# Nanobody replacements against a helix-turn-helix domain-containing protein

The target was a helix-turn-helix domain-containing protein from Pseudomonadota.

Target sequence: MSVTHLNQVELAARWKISPRTLERWRWTGEGPAFIKIGGRVVYRLEDVEAYEANRHCSSTSDKPAVKLA

Starting nanobody, numbered sequentially along the chain: QVQLVESGGGLVQAGGSLRLSCAASGRTFSLDSMGWFRQAPGKEREFVAAIYLESGDTYYADSVKGRFTISRDNAKNTVYLQMNSLKPEDTAVYYCAAPDLSITSVGRHPVDYWGQGTQVTVSS

Folding the sequences together gives this model.
């Protein structure tokens, strides 16, 4: 069975970071895209994987661009 | 649904202190966090500080750590930004901000409600 969405705890566990880091990143715009739905924050697996791929593709360690709308 | 009203801005000399307030009203039960952004002339709006209302966990931009403190009074639905050791570089319009978890959205931008902004000017 495929997992299509992760909550904050699940994503934090996947990346071995604190859930509080994800909270900070949502405010700063540094993390992956997220969904607000039904009073909850969830992350689509495809957006998590896109974030991982963006960081993986840089051999010079350049920071990904972060834009606020 | 939610209105955010800032107060406490003004003119202050470098090294001085100022305390901003943001009062939330309306359907505030959907808010889990509140925070502050600022925008200096000719620059993009930038994150300053945020607080999660239930846990009390706080987060700061590196440029303000150690000088600014965000706090909350949940009984009044109000957050405060205590700004100490102000520098001319802190001059900006400060905006109160809040996400609304009841609004369905996708993206990296957390904020659904903005205040009108309050000017902070730090003179040398």
């Amino acid at each position: 069975m495929s997992v299509t969405h992760l909550n904050q705890v699940e994503l934090a566990a996947r990346w071995k970071i604190s859930p509080r880091t994800l909270e900070r990143w949502r405010w700063t715009g540094e993390g992956p895209a997220f969904i607000k739905i039904g009073g909850r924050v969830v992350y689509r697996l495809e957006d998590v994987e896109a974030y991982e791929a963006n960081r993986h593709c840089s051999s010079t360690s350049d920071k990904p661009a972060v834009k606020l709308a | 649904q939610v209105q955010l009203v800032e107060s406490g801005g003004g003119l202050v000399q470098a090294g001085g202190s100022l305390r901003l307030s943001c009062a939330a009203s309306g359907r505030t039960f959907s808010l889990d966090s509140m925070g502050w952004f600022r925008q200096a002339p000719g620059k993009e709006r930038e994150f300053v500080a945020a607080i999660y209302l239930e846990s009390g966990d706080t987060y700061y931009a590196d440029s303000v750590k150690g000088r600014f403190t965000i706090s909350r009074d949940n009984a009044k639905n109000t957050v405060y930004l205590q700004m100490n050791s102000l520098k001319p570089e802190d001059t900006a319009v400060y905006y109160c901000a809040a996400p609304d978890l009841s609004i369905t959205s996708v993206g990296r931008h957390p904020v659904d409600y903005w205040g009108q902004g309050t000017q902070v000017t730090v003179s040398s």

All structures and outcomes described here were computed, and none was confirmed by experiment.

## Around the target's helix, from Arg20 to Trp27

The first variant, Y59F in the binder's CDR2, was predicted to leave binding about the same. Tyr59 had rested against the target's Arg20, Glu23 and Arg24, with hydrogen bonds to Glu23 and the Arg20 backbone. Phenylalanine, which lacks the hydroxyl, kept contact only with Arg24, so those hydrogen bonds appeared dispensable. The starting design remained the baseline, the best design so far and the parent of each new variant.

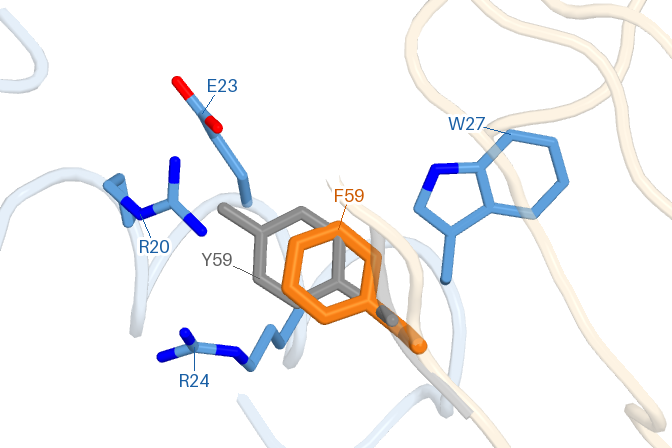
Y59F is shown with target Arg20, Glu23, Arg24 and Trp27, with the old side chain in gray, the new one in orange and target residues in blue. The close-ups each come from a single predicted structure, whose polar contacts are dashed; a bond that most other predictions lack is treated as absent in the text.

In CDR1, S33G also made little difference to predicted binding. The binder's Ser33 had touched the target's Trp27 and formed a hydrogen bond with it, whereas glycine made no consistent contact. Elsewhere, binder Ala97 lost touch with Trp27 and binder Thr58 gained a backbone hydrogen bond to target Arg20, which may have offset the losses.

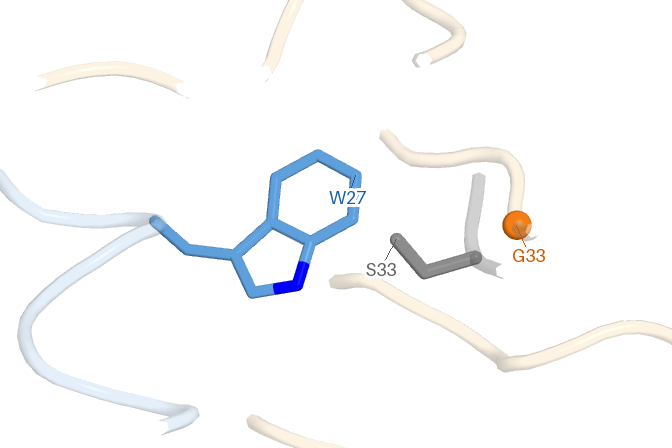
S33G is shown beside target Trp27.

A97F, at the base of CDR3, was predicted to impair binding severely. The binder's alanine had sat directly against target Trp27, and with phenylalanine the complex could not be modelled reliably. Aromatic rings often pair well, but this one probably needed space that the tryptophan already occupied. Alanine stayed.

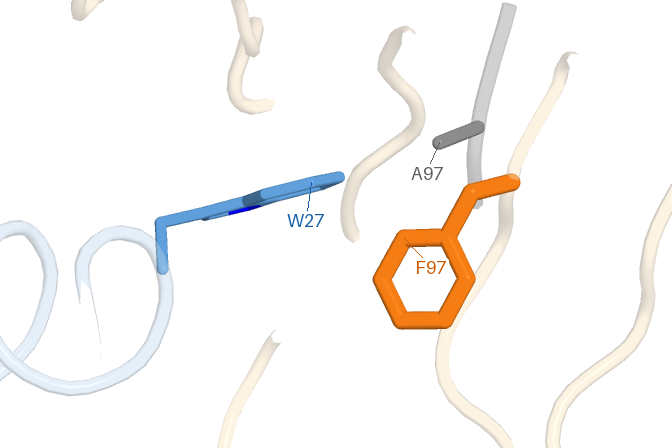
A97F is shown beside target Trp27.

With Y52L in CDR2, predicted binding held roughly steady. The binder's Tyr52 had lain against target Glu23 and Trp27, forming hydrogen bonds with the backbone of the former and with the latter. Leucine only grazed Glu23. The binder's Ser33 and Ala97 also stopped pressing against Trp27, and its Leu101 drew away from target Lys36. The contacts did not explain why so much could be lost at so little cost.

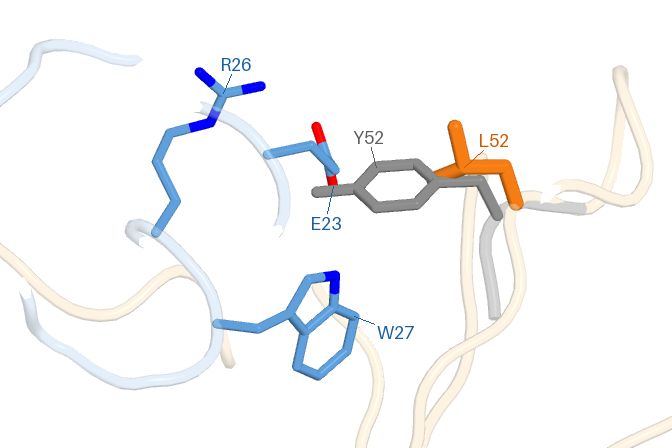
Y52L is shown with target Glu23, Arg26 and Trp27.

Y59K was predicted to impair binding and was dropped. With lysine in place of the binder tyrosine that had spanned target Arg20, Glu23 and Arg24, no dependable arrangement of the complex emerged. Lysine could in principle pair with the glutamate, but it gave up the ring that phenylalanine had preserved, and it may also have been repelled by the arginines.

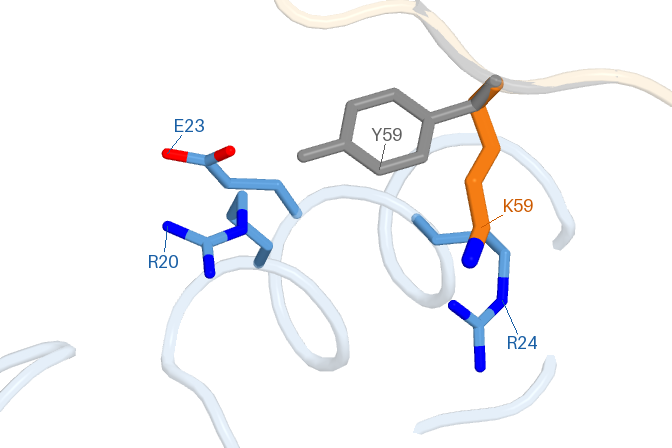
Y59K, laid onto the earlier design's pose, is shown with target Arg20, Glu23 and Arg24.

## CDR3 and CDR2 along the target's strand and helix

The CDR3 replacement G107S had no appreciable effect on predicted binding. The binder's Gly107 had formed a main-chain hydrogen bond with the backbone of Phe34, in a strand of the target, and serine preserved it. A bond of this kind needs no particular side chain, which probably explained the tolerance.

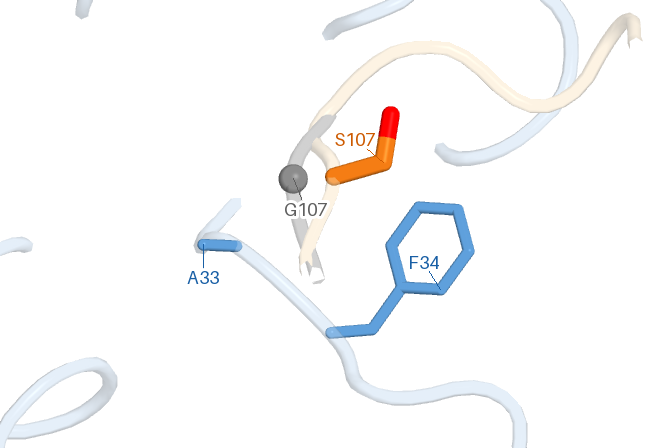
G107S is shown with target Ala33 and Phe34.

Back in CDR2, Y52H left predicted binding essentially unchanged. Histidine formed a hydrogen bond with target Glu23 but gave up the tyrosine's contact with Trp27. Binder Thr58 gained a backbone hydrogen bond to target Arg20, while binder Ala97 and Leu101 lost their links to target Trp27 and the Gly39 backbone, respectively. A smaller, polar ring seemed acceptable here but offered no advantage.

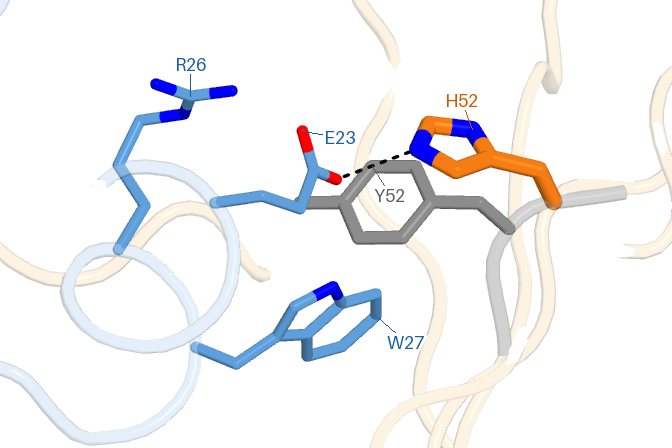
Y52H is shown with target Glu23, Arg26 and Trp27.

For A98W in CDR3, the prediction was impaired binding. The binder's Ala98 had only brushed target Trp27, and the variant could not be placed on the target with confidence. A faint contact did not necessarily mean spare room, and the bulky indole may have crowded the interface or disturbed the base of the loop. The starting design was still the baseline.

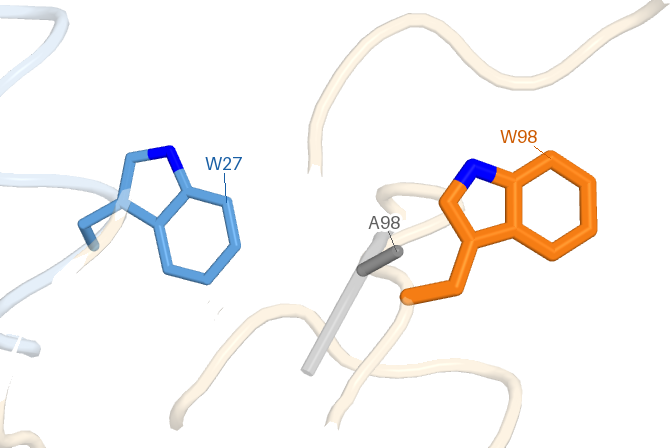
A98W is shown beside target Trp27.

One position along, P99D was predicted to improve binding. The binder's proline had leaned on target Trp27, whereas aspartate formed a salt bridge with target Lys36, already a partner of binder Asp112. Binder Val111 came into contact with Trp27, although Leu101 lost its backbone hydrogen bond to target Gly39. The likely benefit was added negative charge beside the lysine while the tryptophan stayed covered. This variant became the baseline.

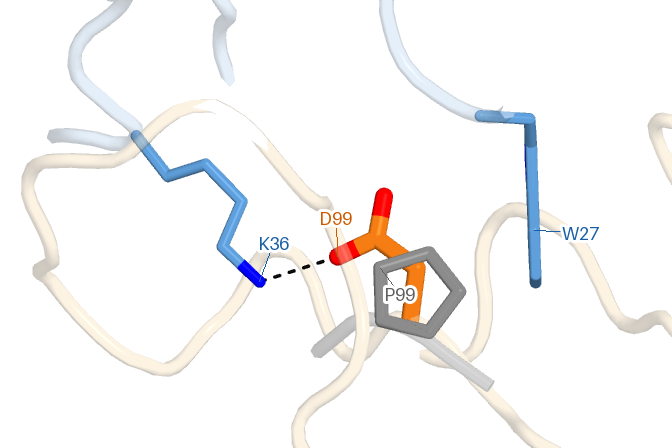
P99D is shown with target Trp27 and Lys36.

Adding D57N in CDR2 was predicted to improve binding further. In the baseline, the binder's Asp57 had formed a salt bridge with target Arg20 but also lay close to the negatively charged Glu23. Asparagine, similar in shape but neutral, still touched Arg20 and formed a hydrogen bond with Glu23, while binder Tyr59 gained one to Arg20. Turning a repulsion into a hydrogen bond apparently outweighed the lost salt bridge. The baseline now carried P99D+D57N.

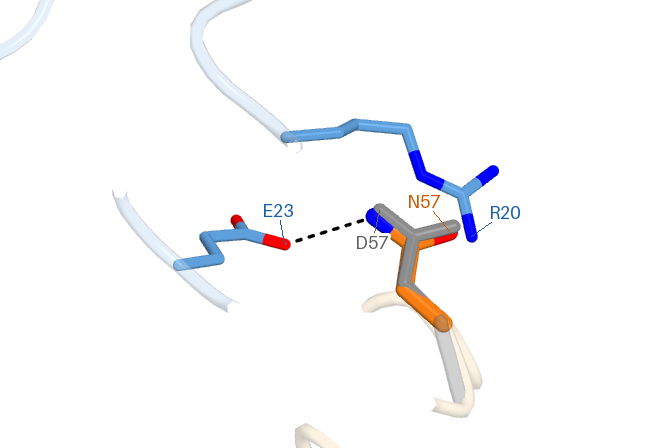
D57N is shown with target Arg20 and Glu23.

## CDR1 and CDR2 beside the target's Glu23 and Trp27

On this baseline, Y52V was predicted to impair binding and was set aside. The binder's tyrosine had covered target Glu23 and Trp27, but valine scarcely reached Glu23. Binder Ser33 lost its hydrogen bond to Trp27, Asn57 lost its own to Glu23, and Asp32 came near the like charge of that glutamate. Trp27 also exchanged binder Ala97 for Asp99 as a neighbor. Since leucine and histidine had been tolerated, valine may have been too short, although those replacements had been made on a different baseline.

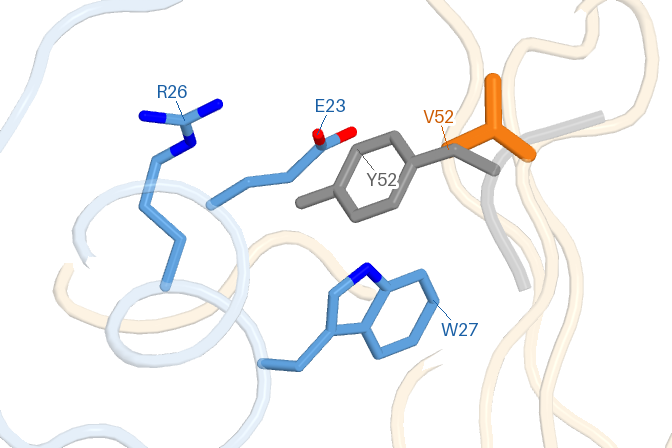
Y52V is shown with target Glu23, Arg26 and Trp27.

S33N in CDR1 brought a large predicted impairment of binding and was discarded. Like the binder's serine, asparagine touched target Trp27 and formed a hydrogen bond with it. The visible loss lay elsewhere, in the hydrogen bond from the backbone of binder Pro110 to target Lys36, and this hardly accounted for the size of the effect. Given that glycine had been tolerated, the larger side chain may have strained the fit around the tryptophan.

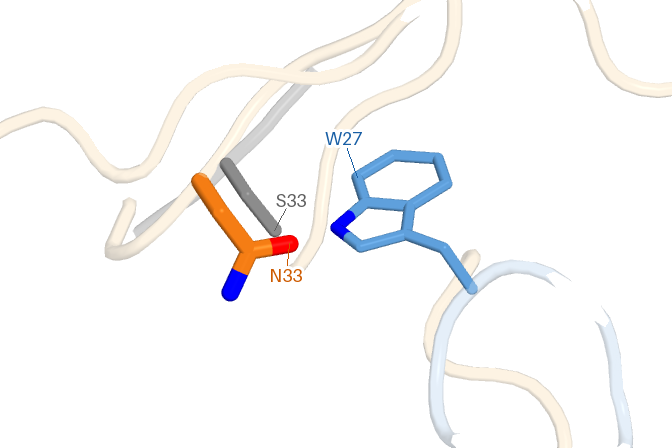
S33N is shown beside target Trp27.

## The target's strand and its Arg20 to Arg24 patch

Predicted binding was largely indifferent to S105Q in CDR3. The binder's Ser105 had paired its backbone with that of target Lys36. Glutamine kept this hydrogen bond and also lay against the lysine, but the extra contact brought no clear gain. As at binder position 107, the main chain seemed to matter more than the side chain.

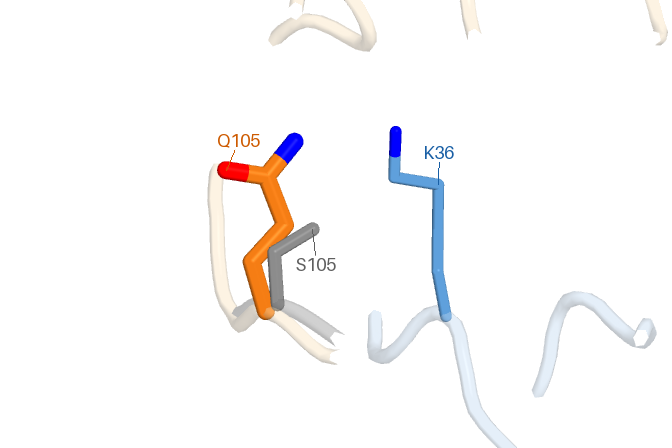
S105Q is shown beside target Lys36.

Y59S in CDR2 was predicted to impair binding. In the baseline, the binder's Tyr59 had formed hydrogen bonds with target Arg20 and Glu23 and rested against them and Arg24. Serine touched only Arg24. It offered a hydroxyl as tyrosine did, but on a much shorter side chain with no broad surface to lay against the helix.

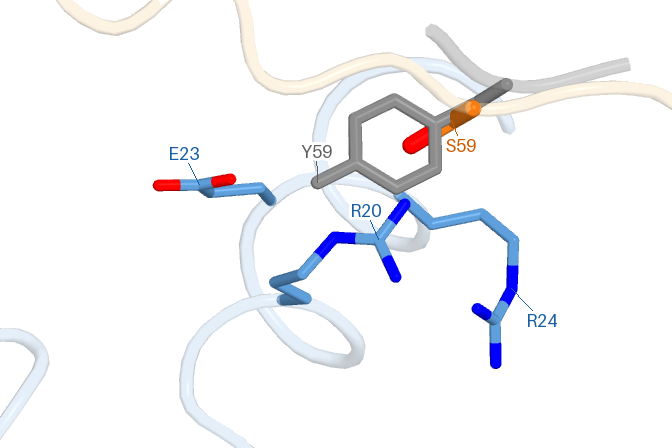
Y59S is shown with target Arg20, Glu23 and Arg24.

Y59N likewise impaired predicted binding, so the binder kept its tyrosine. Asparagine retained contact with target Arg24 and lost Arg20 and Glu23. Phenylalanine had shown that same pattern without penalty on the earlier baseline, so the contacts alone did not separate these outcomes. The simplest inference from phenylalanine, lysine, serine and asparagine together was that the aromatic ring mattered.

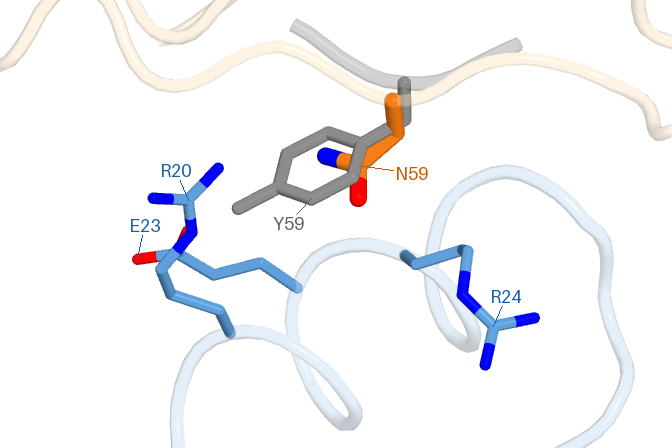
Y59N is shown with target Arg20, Glu23 and Arg24.

## The CDR3 loop and the CDR1 edge

T104F in CDR3 was predicted neither to improve nor to impair binding noticeably. The binder's threonine had touched target Ile37, and phenylalanine extended across Ile35 as well, while binder His109 gained a hydrogen bond to the backbone of target Trp27. A hydrophobic ring suited these isoleucines chemically, but the added contact did not translate into a gain, and threonine was retained.

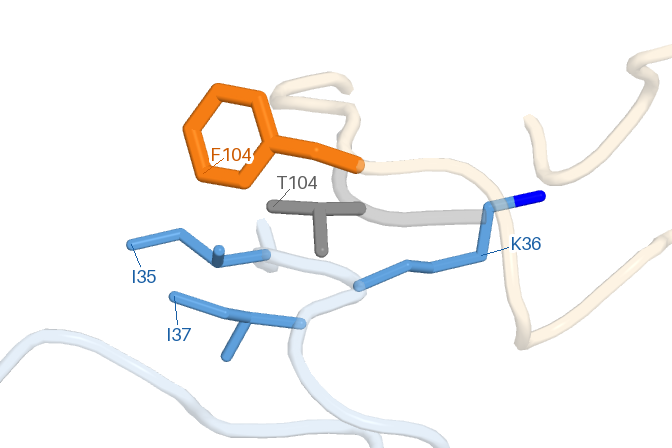
T104F is shown with target Ile35, Lys36 and Ile37.

Farther along CDR3, H109T was predicted to improve binding. The binder's histidine had rested against Gly29 in a target loop, whereas threonine only skimmed target Arg26 and Phe34. No strong new contact explained the result. Perhaps the smaller, branched side chain let CDR3 settle more comfortably against the target. The baseline became P99D+D57N+H109T.

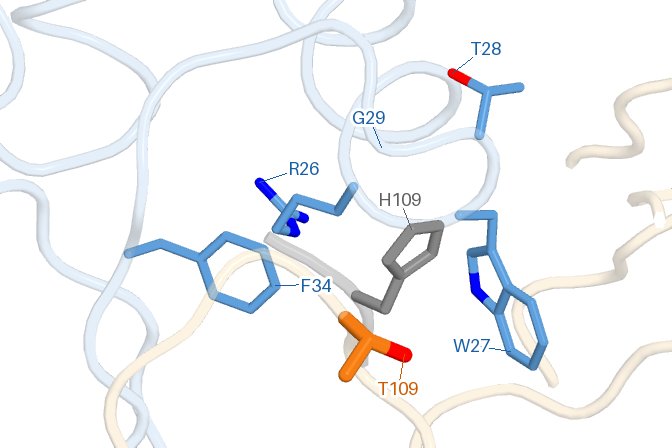
H109T is shown with target Arg26, Trp27, Thr28, Gly29 and Phe34.

Trimming a CDR3 side chain with I103V left predicted binding about where it was. Isoleucine and valine alike made only glancing contact with target Lys36, so removing a carbon from this binder residue probably changed little at the interface. The replacement was not carried forward.

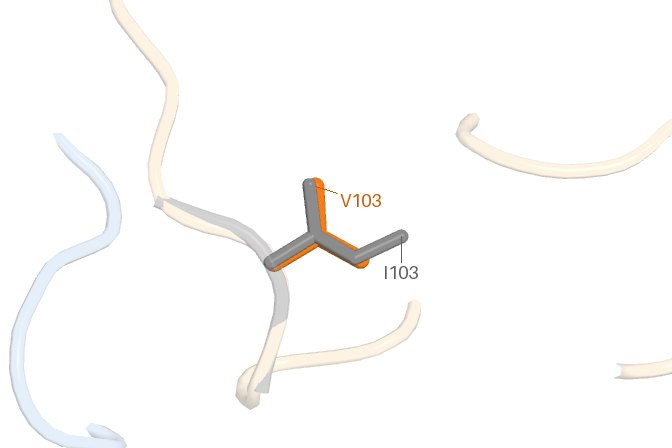
I103V is shown with no target residue close enough to be drawn.

In CDR1, S33L was predicted to impair binding sharply, and the baseline stood. The binder's serine had fitted against target Trp27 and formed a hydrogen bond with it, but leucine yielded no trustworthy model of the complex. With glycine tolerated and both polar asparagine and nonpolar leucine strongly disfavored, the limit here appeared to be size.

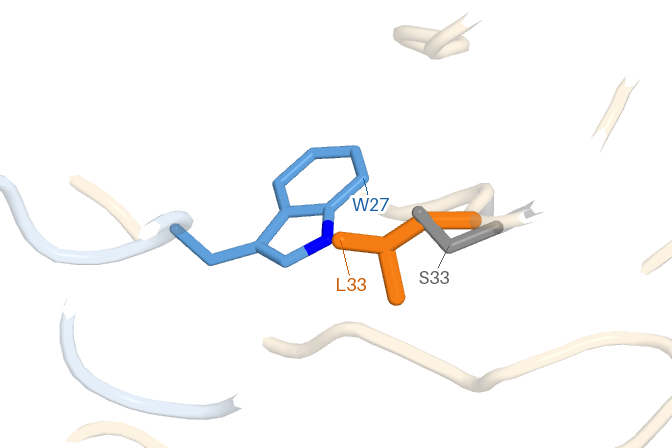
S33L, laid onto the earlier design's pose, is shown beside target Trp27.

## The resulting interface

The best design overall carried P99D+D57N+H109T. It was predicted to bind far better than the starting nanobody, although its modelled interface was only moderately confident.

Final sequence: QVQLVESGGGLVQAGGSLRLSCAASGRTFSLDSMGWFRQAPGKEREFVAAIYLESGNTYYADSVKGRFTISRDNAKNTVYLQMNSLKPEDTAVYYCAADDLSITSVGRTPVDYWGQGTQVTVSS

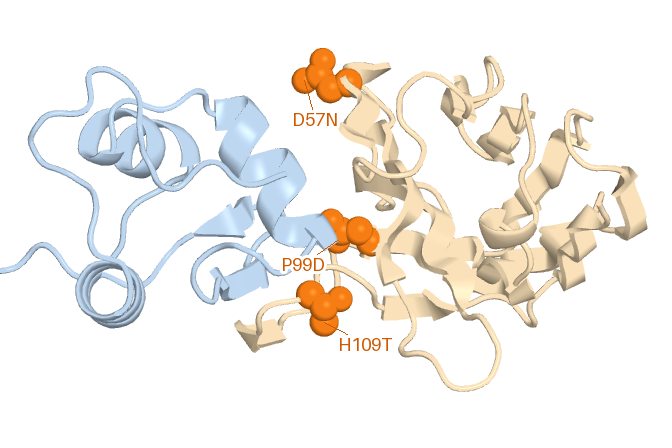
The whole final complex is shown with the target in pale blue, the binder in pale orange and the side chains that differ from the start as orange spheres.

The target's Trp27 was the center of this interface, surrounded by binder Ser33, Ala50, Tyr52, Ala97, Pro110 and Val111, along with framework Phe37 and Phe47. The predictions favored keeping binder positions 33, 97 and 98 small, since every enlargement tried there impaired predicted binding. Position 52 accepted tyrosine, leucine or histidine, while the shorter valine was disfavored.

Across the target's Arg20, Glu23 and Arg24, the predictions favored an aromatic ring at binder position 59 and a neutral amide at 57. Where opposite target charges sat side by side, a neutral hydrogen-bonding group fared better than an acid that attracted one and repelled the other. The target's Lys36, by contrast, suited acidic partners, supplied by binder Asp99 and Asp112.

Along the target's strand, binder positions 105 and 107 contributed backbone hydrogen bonds and tolerated the side chains tried, while extra side-chain contact at 104 or 105 brought no clear benefit. Threonine was preferred to histidine at 109. Taken together, the predictions favored a binder that enclosed Trp27, paired with the strand and offered negative charge to Lys36, while avoiding added bulk beside the tryptophan, loss of the ring at position 59 and an acid next to Glu23.